User: A tryptophan sits on a strand of this target, a cupin from Bacillaceae, within reach of a nanobody's CDR3. What holds the starting complex together there? The chains, each numbered sequentially from its first residue, are:
Target: MKTESPTNIDFITIEQEGIVGYHKAPVPQLFLVVEGKGWVEGENKQRVTIKSGQGVFWNKGEGHLSGSEMGLTALILQSEELVSPLG
Starting binder: QVQLQESGGGLVQAGGSLRLSCAASGSISSIYYMGWYRQAPGKEREFVAGIRSSGRTNYADSVKGRFTISRDNAKNTVYLQMNSLKPEDTAVYYCAVLTIGVFDVDTGDPTSPQYWGQGTQVTVSS

Advisor: The binder's Ile100 rests against that tryptophan, the target's Trp58, and against Val48. Further along CDR3, Phe103 covers a greasy patch made by the target's Leu30, Leu32, Val56, Pro85 and Leu86. The backbones of Gly101, Phe103 and Val105 pair with the target's Phe57, Gly55 and Gly53. Outside CDR3, Tyr32 hydrogen-bonds to Asn59, and Arg52 to the backbone of Pro85. All of this is computed, not measured: the structures are models, and each variant is judged by a model's score for the interface.

User: Take L98V with V105I, both in CDR3. How does that variant compare?

Advisor: It is level with the starting design by the score, so the start remains the running best. Residue 98 grazes the target's Leu86 either way. Ile105 keeps the backbone pairing with Gly53 and the contact with Gln54, and adds Leu32. Both changes swap one greasy side chain for another, which may be why little shifts.

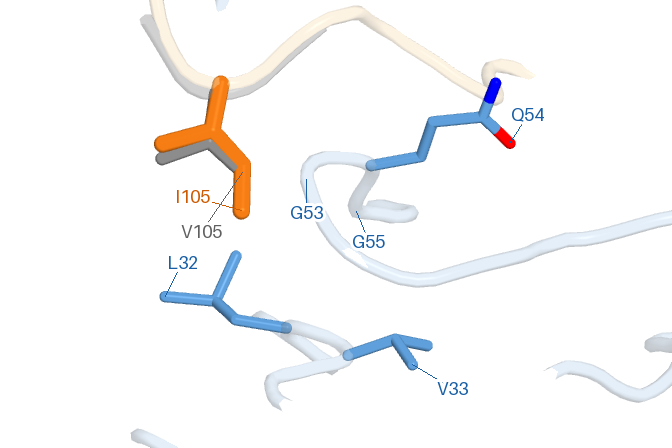
Close-up of V105I, with the old side chain in gray, the new one in orange and target residues including Leu32, Gly53 and Gln54 in blue. Here and below, any dashes link polar atoms that lie close in one sampled model; the discussion ignores those that don't recur across predictions.

User: What about S54N in CDR2, near the target's C-terminal end?

Advisor: No clear change is predicted, and the running best stands. Ser54 only grazes the target's Gly87, while the larger Asn54 lies firmly against it. Ser53 also gains a hydrogen bond to the backbone of Gly87, and Thr99 gains one to Gln46, but Gly101 loses its backbone pairing with Phe57. These gains and this loss may offset each other.

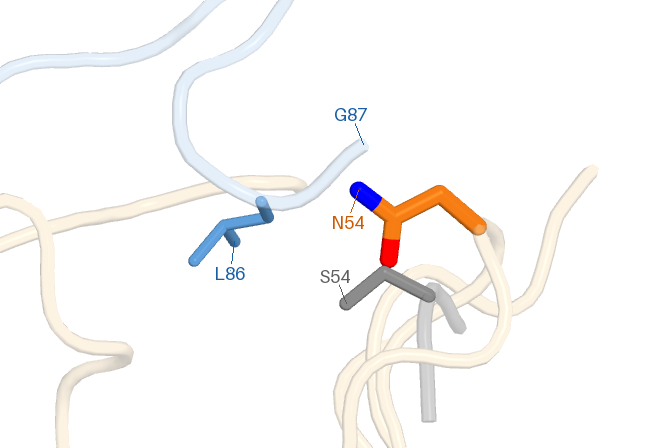
Close-up of S54N, with target residues Leu86 and Gly87 drawn.

User: And D104S, which removes a negative charge from CDR3?

Advisor: By the score it neither stabilizes nor destabilizes the complex appreciably, so it is not carried forward. Asp104 skims the target's Gly53 and Gln54, and Ser104 skims Gly53 alone. The charge has no partner on the target, which probably explains why removing it costs little. Elsewhere, Ser54 settles against Gly87 and Gly101 loses its pairing with Phe57.

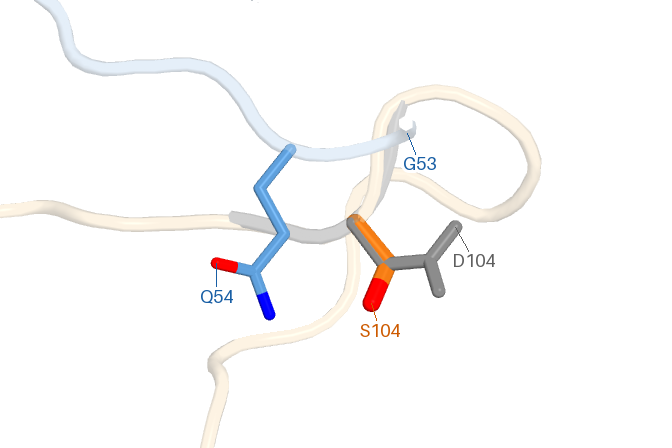
Close-up of D104S, with target residues Gly53 and Gln54 drawn.

User: Next is a CDR3 pair, L98R and G101N. What happens?

Advisor: This variant is inferior by the score, and the running best is kept. Arg98 finds no lasting contact on the target. Asn101 looks busier than Gly101: it keeps the backbone pairing with Phe57, touches that residue's side chain and hydrogen-bonds to Ser84. However, Tyr32 leaves Ser84 and Leu86, and Arg52 loses its bond to the backbone of Pro85. Those losses may outweigh the gains, though the pair cannot be split to say which change is responsible.

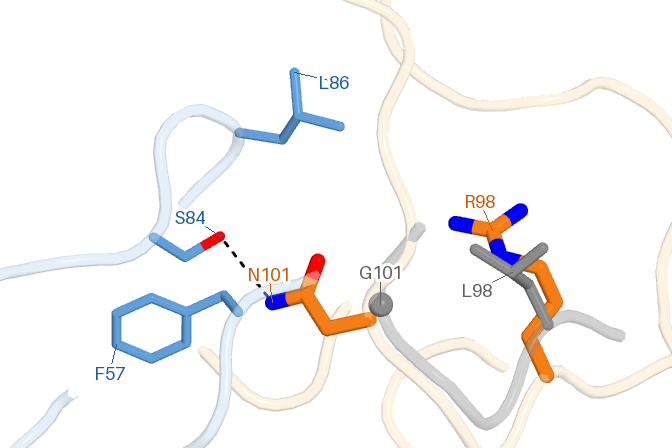
Close-up of L98R and G101N, with target residues Phe57, Ser84 and Leu86 drawn.

User: How does F103L with D109E fare?

Advisor: It comes out about even with the running best, which does not change. Leu103 keeps the backbone pairing with the target's Gly55, but its side chain reaches only Gly55 and Pro85, where Phe103 covers the whole greasy patch. Glu109 loses the slight touch Asp109 has on Leu86. So much lost contact would suggest a penalty, and the contacts don't explain why none is predicted.

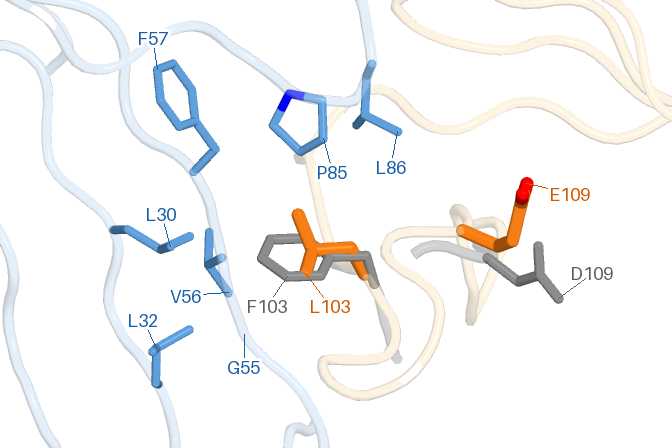
Close-up of F103L and D109E, with target residues including Leu30, Leu32, Val56, Pro85 and Leu86 drawn.

User: What if position 109 changes alone, as D109A?

Advisor: Again there is no meaningful difference by the score, and the running best stays. Asp109 and Ala109 both just brush the target's Leu86. Ser53 and Ser54 pick up contacts with Gly87, while Gly101 loses its pairing with Phe57. The aspartate's charge has no partner here, so losing it plausibly matters little.

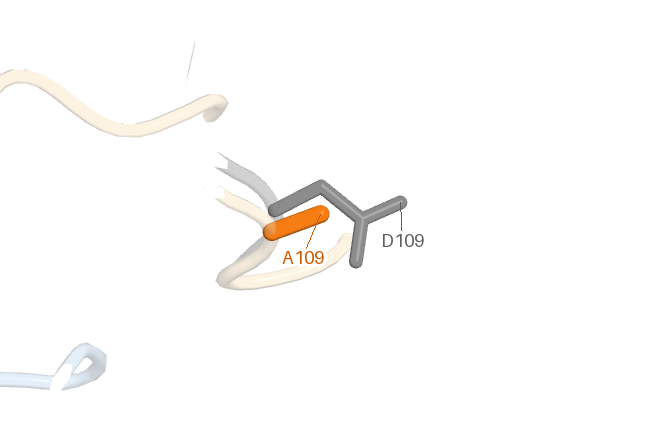
Close-up of D109A, with no target residue close enough to be drawn.

User: Now G108S, a small change in the same loop.

Advisor: It is predicted to destabilize the complex severely, so Gly108 stays. In the running best, Gly108 lightly touches the target's Pro85 and Leu86. With Ser108 the model no longer places the binder reliably, so there are no new contacts to compare. Glycine has no side chain, and the loop may have no room for even a small one, but that is an inference.

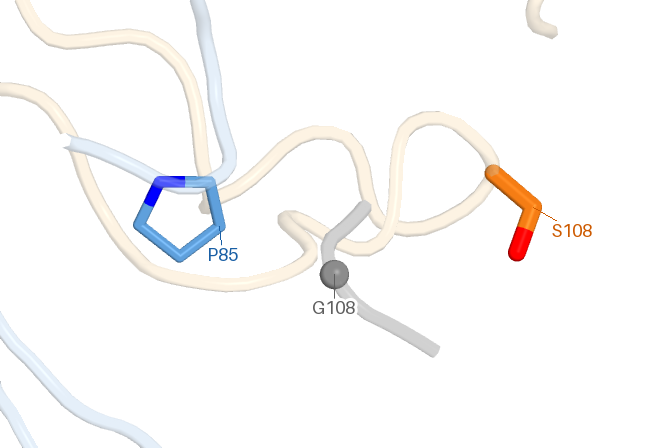
Close-up of G108S laid onto the earlier design's pose, with target residue Pro85 drawn.

User: And G101A, at the position that pairs with the target's Phe57?

Advisor: This variant is superior by the score and becomes the running best, so Ala101 is carried forward. The backbone pairing with Phe57 is kept. Ser54 now rests on Gly87, while Tyr32 leaves Ser84 and Val102 leaves Gln54. The contacts alone don't account for the gain. Alanine is less flexible than glycine and adds only a methyl group, which may help to steady the loop.

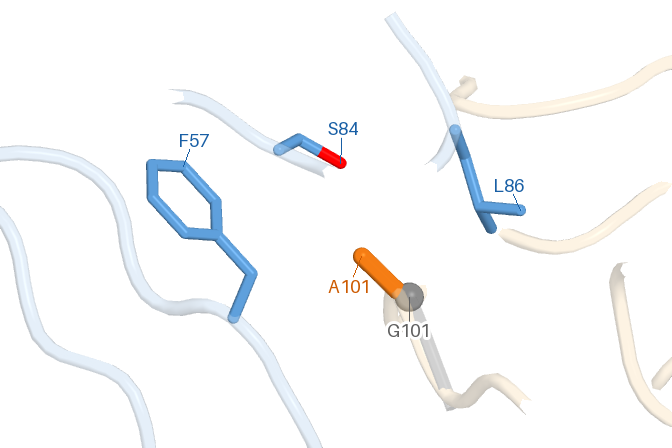
Close-up of G101A, with target residues Phe57, Ser84 and Leu86 drawn.

User: With Ala101 in place, what does F103V plus T111P do?

Advisor: It is far inferior to the running best, which is retained. Val103 keeps the backbone pairing with the target's Gly55, but its side chain meets only Pro85. Pro111 merely grazes Gln54, where Thr111 lies against it. Arg52 also loses its bond to the backbone of Pro85, and Pro110 its contact with Leu86. Valine is probably too small to fill the space of a phenylalanine, though the share due to T111P is unknown.

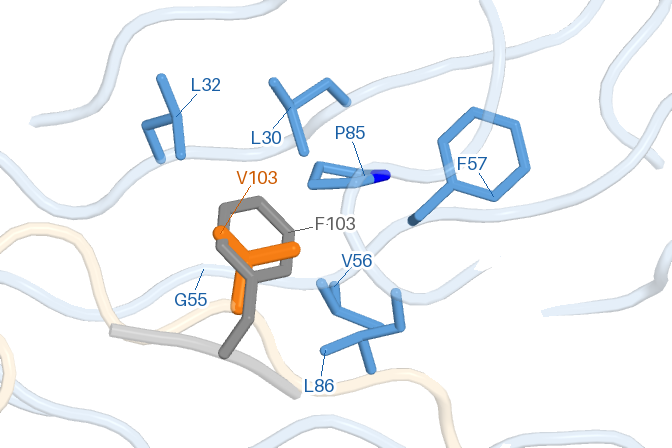
Close-up of F103V, with target residues including Leu30, Leu32, Val56, Pro85 and Leu86 drawn.

User: How about P110A, made alone?

Advisor: The complex is predicted to be less stable, and Pro110 stays. Both side chains rest on the target's Leu86, and Ser53 even gains a hydrogen bond to the backbone of Gly87. The contacts therefore don't show the cost. Proline's ring stiffens the backbone and alanine does not, so lost rigidity is a reasonable guess.

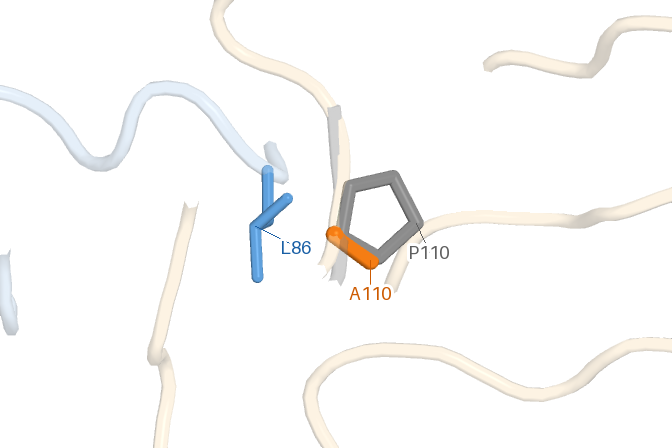
Close-up of P110A, with target residue Leu86 drawn.

User: What follows from V102L together with F103H?

Advisor: A large loss by the score, so neither change is kept. Val102 touches the target's Ile50 and Val56, but Leu102 touches only Ile50. His103 keeps the backbone pairing with Gly55 and adds a side-chain hydrogen bond to that residue's backbone, yet it gives up Leu30 and Leu32. A polar ring probably suits this greasy patch less well than phenylalanine, although the two changes are not separated.

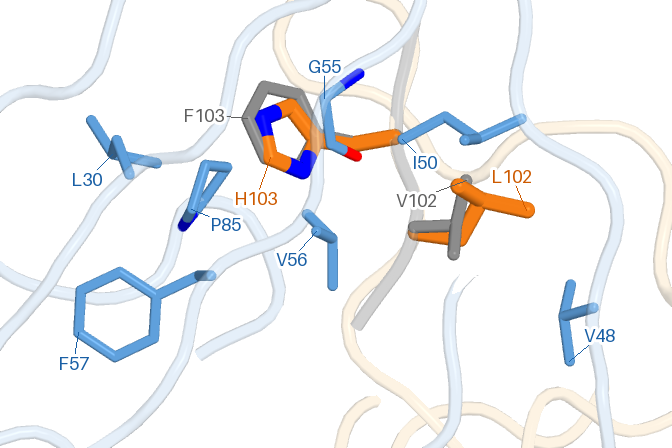
Close-up of V102L and F103H, with target residues including Leu30, Ile50, Gly55, Val56 and Pro85 drawn.

User: P110Y puts a large aromatic where the proline sits. What is its effect?

Advisor: It is inferior by the score, and the running best holds. Tyr110 still lies against the target's Leu86, and Val102 regains Gln54, but Arg52 loses its hydrogen bond to the backbone of Pro85. Like alanine, tyrosine lacks proline's rigid ring, which fits the same inference.

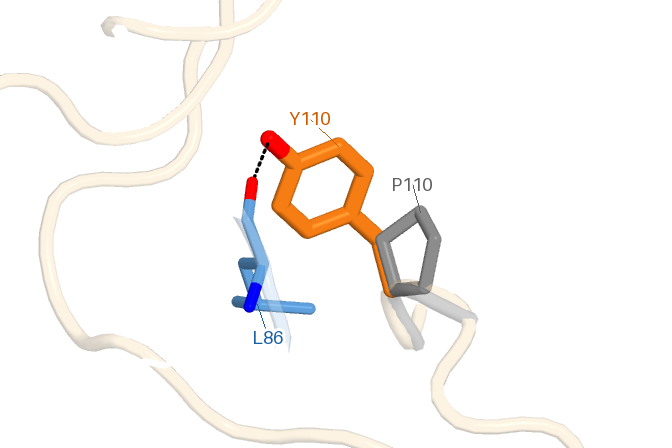
Close-up of P110Y, with target residue Leu86 drawn.

User: Then S54G in CDR2 with T111V in CDR3?

Advisor: The pair is predicted to stabilize the complex, and both changes enter the running best. Ser54 hydrogen-bonds to the backbone of the target's Gly87, whereas Gly54 only skims it. Val111 rests on Gln54 just as Thr111 does. Meanwhile the backbone of Ser53 pairs with that of Leu86, though Ile100 leaves Val48 and Phe103 leaves Leu86. Glycine's flexibility may allow the new pairing, but the credit cannot be divided between the two changes.

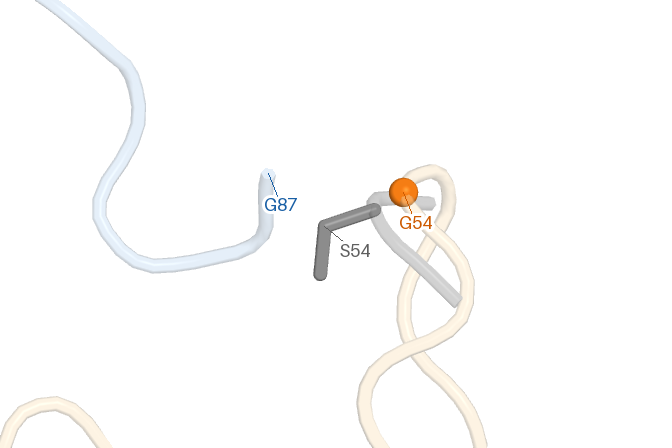
Close-up of S54G, with target residue Gly87 drawn.

User: What about Y32R in CDR1?

Advisor: It is superior by the score, and Arg32 joins the running best. Tyr32 hydrogen-bonds to the target's Asn59 and Glu62. Arg32 gives up Asn59 and forms a salt bridge with Glu62. Opposite charges attract, so a positive side chain plausibly suits this acidic spot better than a neutral one.

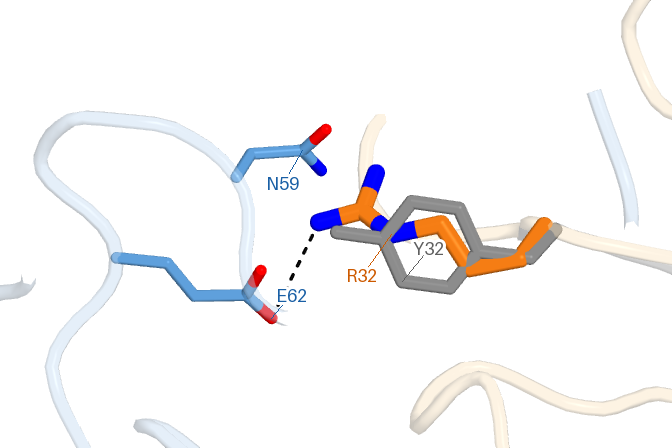
Close-up of Y32R, with target residues Asn59 and Glu62 drawn.

User: And P110F, on that background?

Advisor: It is predicted to destabilize the complex strongly, so the proline remains. Phe110 still touches the target's Leu86, and Arg32 and Gly54 gain contacts there too. But Ala101 loses its backbone pairing with Phe57, Ile100 leaves Trp58, and Val102 leaves Val56. Losing proline's stiffness may again be the reason, as greasy contact with Leu86 is not lacking.

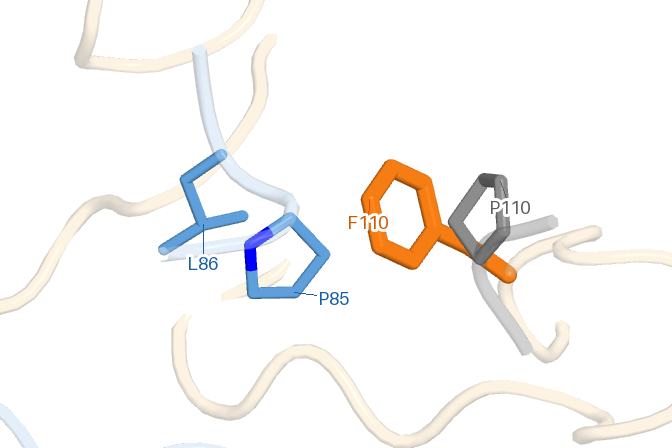
Close-up of P110F, with target residues Pro85 and Leu86 drawn.

User: How does D104Y with S112Y compare?

Advisor: It is inferior by the score, and the running best is unchanged. Tyr104 gains a resting place on the target's Gln54, but Tyr112 loses the light touch Ser112 has on Val48 and Thr49. Gln114 also loses its contacts with Gln46, including a hydrogen bond from its backbone. Two bulky rings may disturb that end of the loop, though which one matters is unresolved.

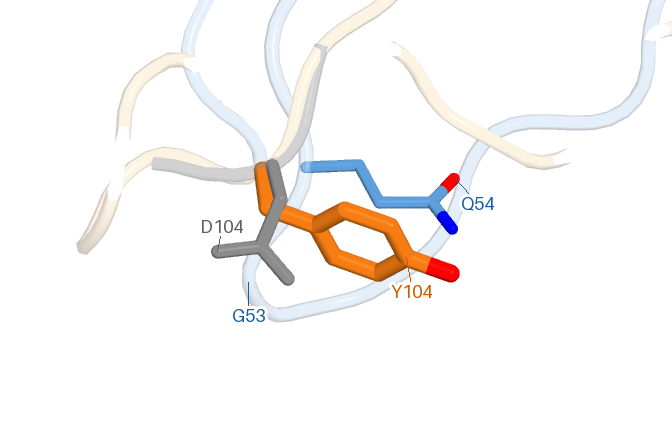
Close-up of D104Y, with target residues Gly53 and Gln54 drawn.

User: Which design is the best overall, and how far is it from the start?

Advisor: The best is the running best that carries Y32R, S54G, G101A and T111V. It is predicted to be far superior to the starting design, with a confidently modelled interface. Whether it really binds is unknown.
Final binder: QVQLQESGGGLVQAGGSLRLSCAASGSISSIRYMGWYRQAPGKEREFVAGIRSGGRTNYADSVKGRFTISRDNAKNTVYLQMNSLKPEDTAVYYCAVLTIAVFDVDTGDPVSPQYWGQGTQVTVSS

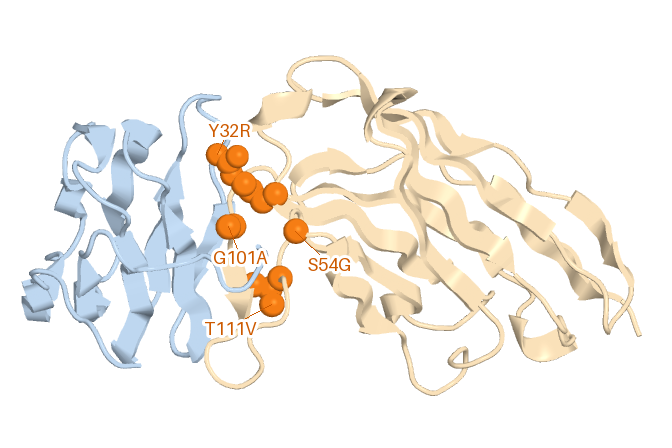
The whole final complex, with the target in pale blue, the binder in pale orange and the side chains that differ from the start as orange spheres.

User: So what does this target want from a binder?

Advisor: The predictions favor a CDR3 whose backbone pairs with the target's Gly53, Gly55 and Phe57, with greasy side chains between. Position 103 seems to want a large hydrophobic one: phenylalanine stays throughout, leucine scores level, and valine and histidine fare far worse, though each was changed along with another residue. Ile100, never varied, lies against Trp58.

Position 110 favors proline, since alanine, tyrosine and phenylalanine each lose on their own. Position 108 favors glycine over serine, and position 101 favors alanine over glycine. At position 32, arginine suits Glu62 better than tyrosine does. Gly54 and Val111 help as a pair, with their separate shares unknown.

Positions 104 and 109 tolerate loss of their negative charge, so they offer little to gain by that route. What to avoid is replacing the loop's proline or Gly108, and, more tentatively, shrinking or polarizing residue 103 or crowding positions 104 and 112 with tyrosines. More contacts do not guarantee a better score, either: several losing variants gain some.